Side-chain swaps in an antibody against a rhodanese-like protein

A lone aspartate, set in a loop just beyond a helix bearing a phenylalanine and two leucines, was the most distinctive residue of the site. The target was a rhodanese-like domain-containing protein from Roseobacteraceae, possibly one domain of a longer chain, and the binder was an antibody Fv. All structures and outcomes below were predicted by modelling, and none was verified by experiment.

Target sequence: MPAKMHRRAFLVGGQTAFFAVLAAPLSAQRGQVLSPSEAFDALLADTMRIIDVRSREEWQETGVGSGVWPISMHESRFAERLFASKSLSGDRQIGLICATGGRSASLLGALIRAGNSSGYADISEGMLGSGSGPGWIASGLPTVPLDVALQNMPAELA

Starting antibody: VH: QVQLVESGGGSVQPGRSLRLSCEASGFTFSSYRMHWVRQPPGKGLEWVSSIKYDGSSTAYADSVKGRFTISRDNARNSLYLQMNSLRLEDTAFYYCAKGSDSNSPFFYYLDYWGQGTLVTVSS VL: QSVLTQPPSASGTPGQRVTISCSGSSSFIRYSGLYWYQQLPGTAPKLLIYRSTKRASGVPDRFSGSRSGTSASLAISGLRSEDEADYYCAANSLTAVGQIVFGTGTKVTVL

Modelled complex:
């Protein structure tokens, strides 16, 4: 998906060039990154919804984070369901989580390049951990079995 | 505009059954989790049971598990509570209540309540 | 399972501030948004506060909610005679879908 424009700060001879950072809204910005604990706190505060984009097999193996919507990027209708989830979420951010952060970071990058620069965040440690930190499970955050997580899905996302 | 009207309360002896109904209007009934909450006269509120918007999942307080059954009929905008093997301690006002947000994973606060129907269990 | 404990009563004179505590296990307080309900005599409960601090529609700003550690509080500033009612905190289960826990209730008396 076309992510088109990154604007660089630049200098113009002693003049107002330093405000190029303020022009950043005309270019893509880096996406927001949260730890699993920060994302779960936001979920509990009702300022975020969280989507686990892993495969069904991965959900079955580990369970899904409590209160998290399992919507696999490996299944048909993913984009439709992702955008429906953002529409249902209103002003809330959508936190994206996968196993170790690779898939969710790539997805966030694609969303930003497609002009969806706000409203999404990357839970970069993932469910299982990475070099960035221990992940959802090792952080001691709650999980539920897949069937419980699926029972919690809004009708519009089923 | 939202209205919830309970019916089916009454006086019964221990061991008998009652079925409560709640008729809903003023909102899209089939989009929301629905709840029963009870309050013994002069005492506090006790959550009893809830049911998912499509009826596919139910939950019960430990004090009523195995004796009470919650159900819904989305075509009729109706919520039900079948109460079997009634005990003295089941005596209470029973309220029908609407959950607030069908998409919230945790935050099923009860934004609208009915006026309650009295169930009295006595010898 | 969990119990949300409130003082059984609280009182004040008109114009005073009354505070009601709600205590529970740290998981309910830390990980759950708390709700507060008002029940006027002879009526059904009415939602006052949701997500610990947000007022429901039509609720005067003299009602406020807060949360700290293992406790949550409802405060009534500028107490009025019409505030004489029972007040309940409540929370949702984090793992048992669709379950609610109510607090033990506090009767507020206006002297």
């Amino acid at each position: 998906m076309p992510a088109k424009m990154h604007r660089r700060a630049f200098l113009v001879g002693g003049q107002t060039a330093f405000f190029a950072v303020l022009a950043a809204p005309l270019s893509a910005q880096r996406g927001q990154v949260l730890s699993p604990s920060e994302a779960f706190d936001a979920l509990l505060a009702d300022t975020m919804r969280i989507i686990d984009v892993r495969s069904r097999e991965e959900w079955q193996e580990t369970g899904v984070g409590s209160g998290v919507w399992p919507i696999s990027m490996h299944e048909s209708r993913f984009a439709e369901r992702l955008f429906a989830s953002k529409s249902l979420s209103g002003d809330r951010q959508i936190g994206l989580i996968c196993a170790t952060g690779g898939r969710s970071a790539s997805l966030l990058g694609a969303l930003i390049r497609a002009g969806n620069s706000s409203g999404y965040a990357d839970i970069s440690e993932g469910m299982l951990g990475s070099g960035s930190g221990p992940g959802w499970i090792a952080s001691g955050l709650p999980t539920v079995p897949l069937d419980v997580a699926l029972q919690n899905m809004p009708a519009e996302l089923a | 505009q939202v209205q919830l009207v309970e019916s089916g309360g009454g006086s019964v002896q221990p061991g008998r059954s009652l079925r409560l109904s709640c008729e809903a209007s003023g909102f899209t009934f089939s989009s929301y989790r629905m709840h029963w909450v009870r309050q013994p006269p002069g005492k506090g509120l006790e959550w009893v049971s809830s049911i998912k918007y499509d009826g596919s999942s139910t939950a019960y307080a430990d004090s009523v598990k195995g004796r009470f059954t919650i159900s819904r009929d989305n075509a009729r905008n109706s919520l039900y509570l079948q109460m079997n093997s009634l005990r003295l301690e089941d005596t209470a006002f029973y309220y029908c209540a609407k959950g607030s947000d069908s998409n919230s994973p945790f935050f099923y606060y009860l934004d609208y309540w009915g006026q309650g129907t009295l169930v009295t269990v006595s010898s | 399972q969990s119990v949300l404990t409130q003082p059984p009563s609280a009182s004040g004179t008109p114009g005073q501030r009354v505070t009601i505590s709600c205590s529970g296990s740290s998981s309910f307080i830390r990980y759950s948004g708390l709700y507060w309900y008002q029940q006027l005599p002879g009526t059904a409960p009415k939602l006052l506060i949701y997500r610990s601090t947000k007022r429901a529609s039509g609720v005067p700003d003299r009602f406020s909610g807060s949360r700290s550690g293992t406790s949550a509080s409802l405060a009534i500033s500028g107490l009025r005679s019409e505030d004489e009612a029972d007040y309940y905190c409540a929370a949702n289960s984090l793992t048992a879908v669709g379950q609610i826990v109510f607090g033990t209730g506090t009767k507020v008396t206006v002297l």

Residues are numbered sequentially along each chain, and antibody residues are marked heavy or light. At the start, CDR-H3 lay across target F40, L43, L44, R49 and G67. Light R51 formed a salt bridge with the aspartate, target D46, while CDR-H2 hydrogen-bonded to target Q151. Each variant was made from, and compared with, the best design up to that point, called the baseline.

1. In the model, heavy N103E appeared to compromise binding severely. The CDR-H3 asparagine had hydrogen-bonded to target R49 and the backbone of target L88, and had rested against target P154. With glutamate, the antibody could not be placed reliably on the target. An acid might seem a natural partner for R49, but glutamate is longer than asparagine and cannot donate a hydrogen bond, so it may have fitted poorly. The starting design remained the baseline.

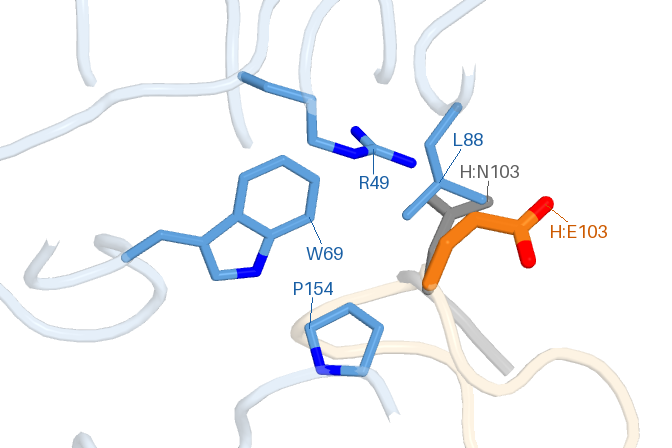
Heavy N103E is shown with the old side chain in gray, the new one in orange, and target R49, W69, L88 and P154 in blue. The close-ups each come from a single predicted structure, whose polar contacts are dashed; the text follows the consensus of the predictions, so the two can differ.

2. Engineered into the baseline, heavy S102Y was predicted to loosen binding. The serine, also in CDR-H3, had made no consistent contact with the target, yet the tyrosine variant had no dependable docked structure. Lost contacts could not explain this, though a bulky ring may have crowded the loop. Serine was retained.

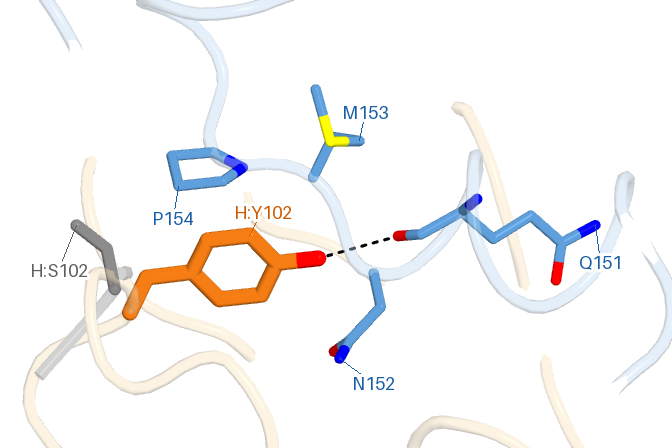
Heavy S102Y is shown near target Q151, N152, M153 and P154.

3. The computed affinity of the variant heavy S102P + heavy F107P + light N92Q + light V97P was higher than that of the baseline. Heavy P102 just grazed target P154, while heavy P107 gave up the phenylalanine's packing on target L44 and D46. In CDR-L3, light position 92 made no steady contact before or after, and light P97 kept the valine's contact with target V148 but not with N152. Heavy N103 also lost its hydrogen bond to target R49, and heavy F106 its contact with target F40.

Since contacts were mostly lost, they did not account for the gain. Proline restricts the backbone and may have helped to shape the loops, but no single swap could be credited. All four entered the baseline.

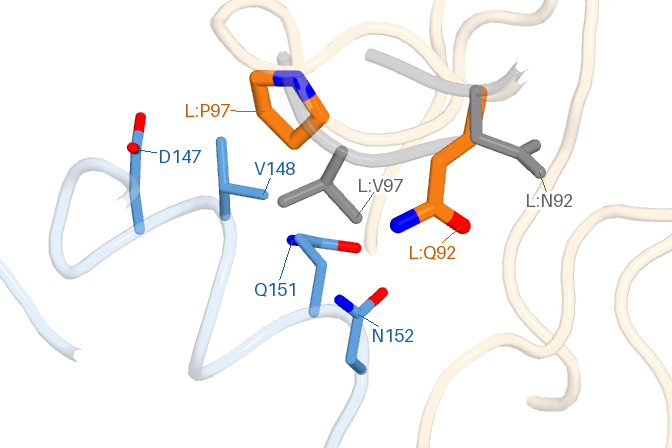
Light V97P and light N92Q are shown with target D147, V148, Q151 and N152, the old binder laid onto the new pose.

4. Carrying light G33P, the modelled complex appeared far more stable than the baseline. The CDR-L1 glycine had made no lasting contact, whereas the proline ring packed against target L44. Replacing the most flexible residue with the most constrained probably steadied the loop while giving a helical leucine a nonpolar partner. The swap was carried forward.

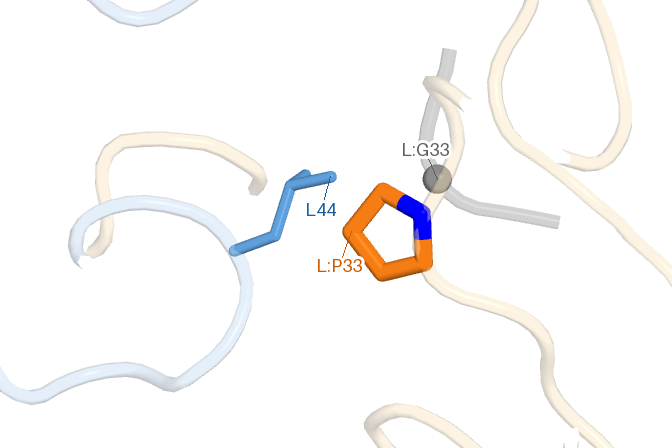
Light G33P is shown beside target L44.

5. With light T53S, predicted binding was comparable to that of the baseline. Neither threonine nor serine at this CDR-L2 position engaged the target, so the missing methyl group apparently mattered little. Elsewhere, light Y31 lost its packing on target L141 without evident cost. The baseline kept threonine.

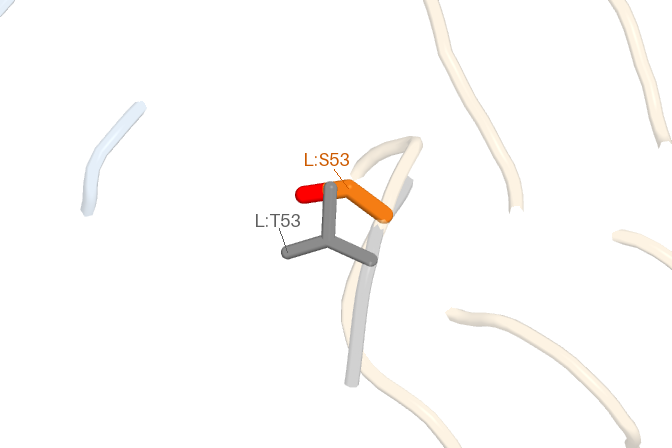
Light T53S is shown, with no target residue close enough to be drawn.

6. The next swap was heavy Y53D, and the antibody's computed hold on the target was looser. The CDR-H2 tyrosine had lain against target A155, but aspartate made no steady contact. An alanine methyl group offers nothing to a carboxylate, so a short, charged side chain was probably a poor substitute for a ring. The swap was dropped.

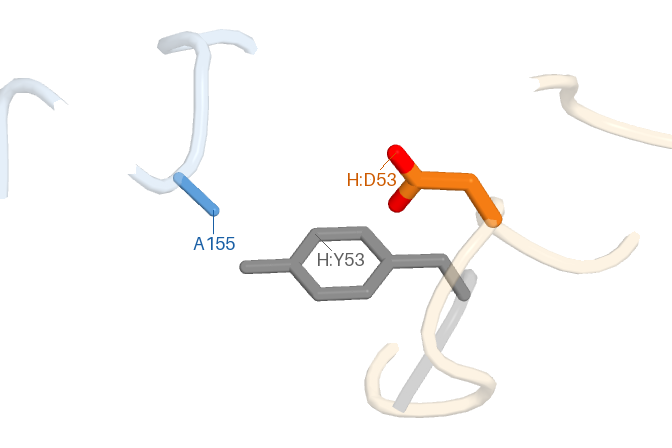
Heavy Y53D is shown near target A155.

7. According to the model, light P97L appeared neutral for binding. Proline had packed on target V148, and leucine kept that contact while also reaching target Q151. The added reach brought no clear benefit. Valine, proline and leucine had now all met V148, suggesting that this position accepted a range of aliphatic side chains. Proline stayed.

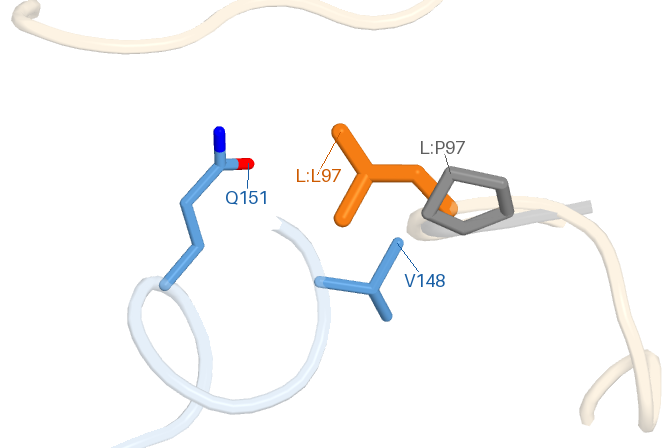
Light P97L is shown with target V148 and Q151.

8. Introduced together, heavy P102F + heavy P105E + heavy Y108T + light R51H were predicted to weaken binding greatly. In the baseline, heavy P102 had brushed target P154, and heavy P105 had packed against target L43, R49 and G67. Heavy Y108 had hydrogen-bonded to target N152, and light R51 had both packed and formed a salt bridge with target D46. The variant yielded no trustworthy arrangement of the complex.

Each swap carried a plausible cost: bulk where tyrosine had already fared poorly, charge beside a leucine, a shorter reach toward N152, and a mostly uncharged histidine opposite D46. Their effects could not be separated, and none was kept.

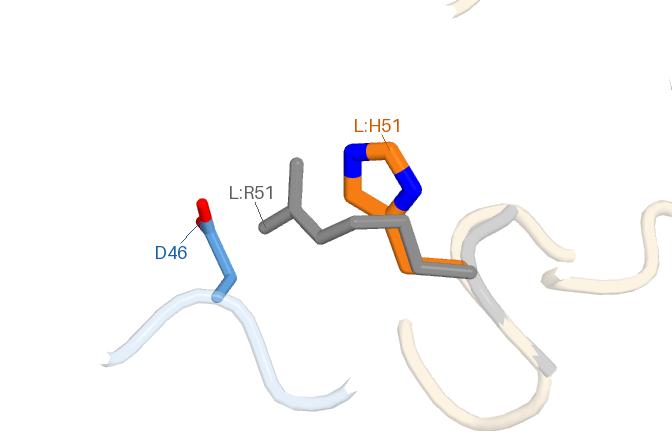
Light R51H is shown with target D46, the variant laid onto the earlier design's pose.

9. The heavy F106L variant had a lower predicted affinity than the baseline. The CDR-H3 phenylalanine had covered target L43, L44, S66 and G67, whereas leucine reached only G67. Heavy N103 also lost contact with target P154. Although both side chains are hydrophobic, the broad ring seemed necessary to span the gap between the target's helix and its neighbouring loop. Phenylalanine was retained.

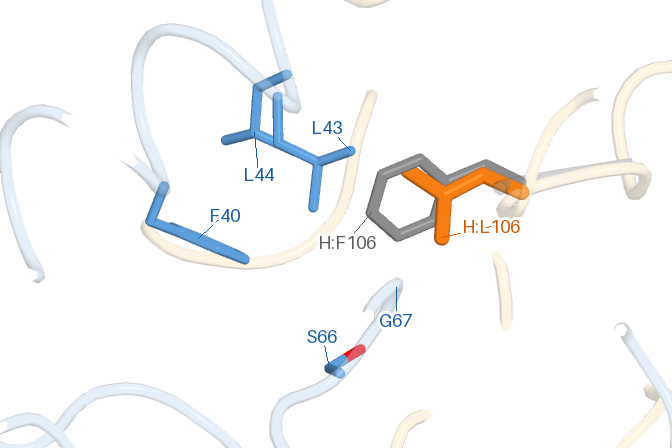
Heavy F106L is shown with target F40, L43, L44, S66 and G67.

10. Carrying heavy L110F, the complex was computed to be more stable than the baseline. Neither residue, late in CDR-H3, made steady contact with the target. However, heavy R33 in CDR-H1 gained a hydrogen bond to the backbone of target Q151, and heavy P107 came to pack on target N152. The effect was presumably indirect, with the larger ring adjusting how the loops were supported. This variant became the baseline.

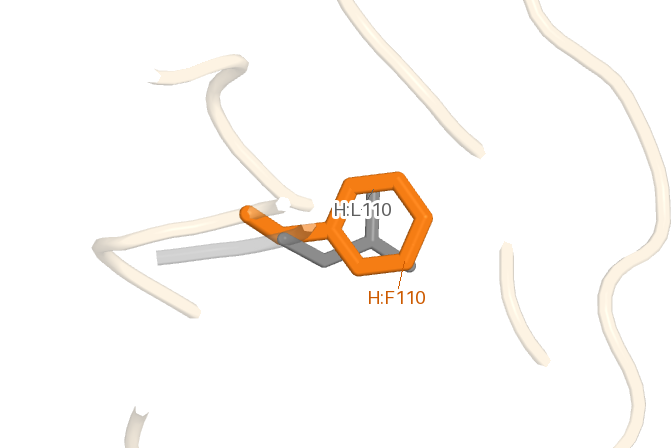
Heavy L110F is shown, with no target residue near enough to appear.

11. When heavy N103Y was made, binding was expected to be much poorer. Asparagine had packed on target L88 and P154. Tyrosine preserved this packing and added contact with target E156, including a hydrogen bond, so the contacts alone did not explain the loss. Together with the glutamate result, it suggested that this position had little tolerance for larger side chains. Asparagine stayed.

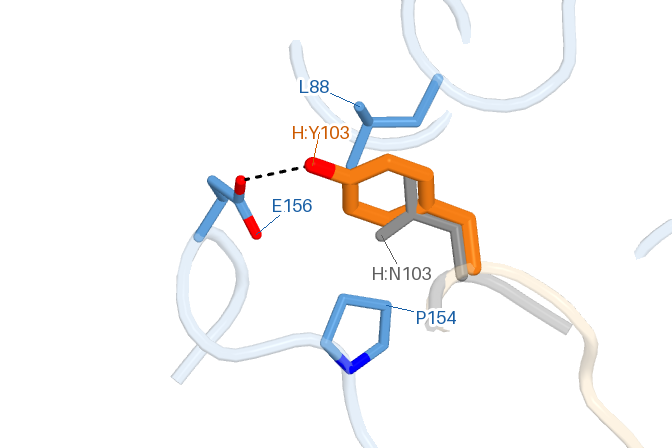
Heavy N103Y is shown with target L88, P154 and E156.

12. The next variant combined heavy R33K + heavy K52R + heavy S57Y + heavy P107F, and its modelled hold on the target was far looser. Heavy R33 had hydrogen-bonded to target N152 and the backbone of Q151, but lysine only skimmed N152. In CDR-H2, heavy K52 and S57 had each hydrogen-bonded to Q151, and their replacements merely packed against it. Heavy F107 touched N152, as proline had.

Elsewhere, light L94 gained a backbone hydrogen bond to target S66, but light R51 lost one to the backbone of target L43. Heavy N103 came away from target P154, and heavy P105 from L43. Trading hydrogen bonds for plain packing around two polar amides may have hurt, although the swap at heavy 107 could equally have been responsible. The baseline was unchanged.

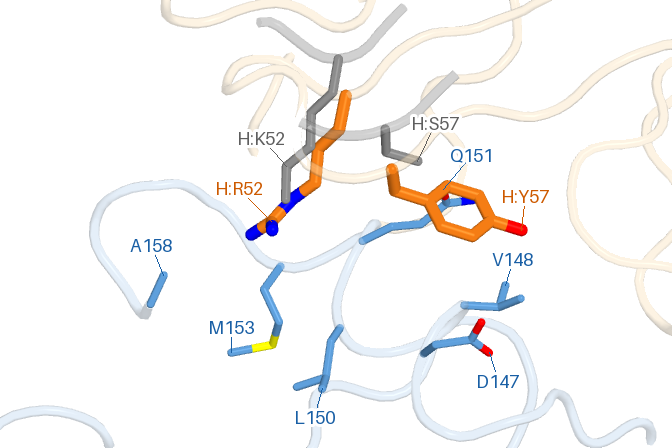
Heavy K52R and heavy S57Y are shown with target D147, V148, L150, Q151, M153 and A158.

13. In the prediction, heavy S104N appeared to impair binding. The CDR-H3 serine had lightly touched target N152, while asparagine instead brushed target R49. Heavy S57 lost its packing on target Q151, and heavy P107 its packing on N152. The larger side chain may have nudged the antibody away from this pair. It was not adopted.

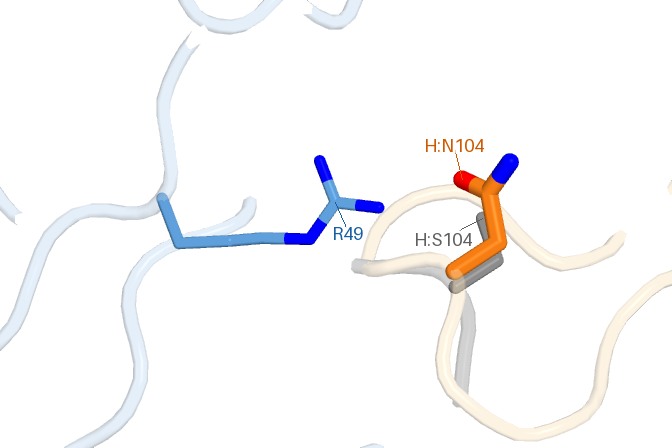
Heavy S104N is shown near target R49.

14. Engineered into the baseline, heavy Y53H was predicted to preserve binding. Histidine made only glancing contact with target A155, where tyrosine had packed. Set beside the aspartate result, this suggested that a largely uncharged ring was sufficient and close packing was not essential. With no clear gain, tyrosine remained.

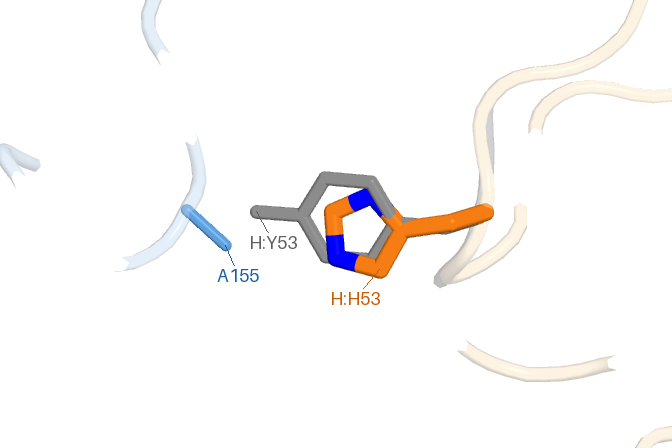
Heavy Y53H is shown next to target A155.

15. The computed affinity of the heavy P107F variant was much lower than that of the baseline. Both residues packed on target N152, but the restored phenylalanine did not recover its original contacts with target L44 and D46. Heavy S57 lost its packing on target Q151, and heavy N103 on target P154. This swap alone could therefore have accounted for the loss in variant 12. Proline was kept, its value in this background probably lying in the shape it gave CDR-H3.

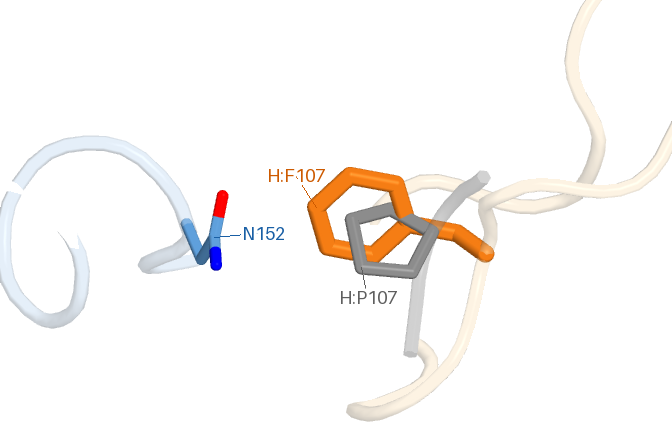
Heavy P107F is shown with target N152.

The best design overall was variant 10, which carried heavy S102P + F107P + L110F and light G33P + N92Q + V97P. Its interface was modelled with confidence, and it was predicted to bind far better than the starting antibody.

Final antibody: VH: QVQLVESGGGSVQPGRSLRLSCEASGFTFSSYRMHWVRQPPGKGLEWVSSIKYDGSSTAYADSVKGRFTISRDNARNSLYLQMNSLRLEDTAFYYCAKGSDPNSPFPYYFDYWGQGTLVTVSS VL: QSVLTQPPSASGTPGQRVTISCSGSSSFIRYSPLYWYQQLPGTAPKLLIYRSTKRASGVPDRFSGSRSGTSASLAISGLRSEDEADYYCAAQSLTAPGQIVFGTGTKVTVL

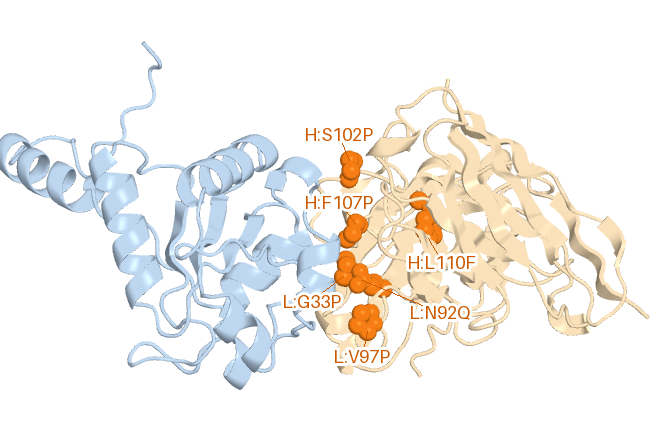
The whole final complex is shown with the target in pale blue, the binder in pale orange, and side chains that differ from the start as orange spheres.

The predictions favored nonpolar cover for target L43 and L44, with a broad aromatic ring at heavy 106 and proline at light 33. Within CDR-H3, they favored proline at heavy 107, compact polar residues at heavy 103 and 104, and phenylalanine in a supporting role at heavy 110. Heavy R33, K52, S57 and Y108 supplied hydrogen bonds to target Q151 and N152, light R51 paired with target D46, and heavy P105 sat against target L43, R49 and G67, although none of these antibody residues was swapped alone. There was more latitude at heavy 53, which accepted tyrosine or histidine, and at light 97, which accepted proline or leucine. The predictions argued against acids at heavy 53 and 103, a smaller side chain at heavy 106, and added bulk at heavy 102, 103, 104 and 107, even where that bulk made new contacts.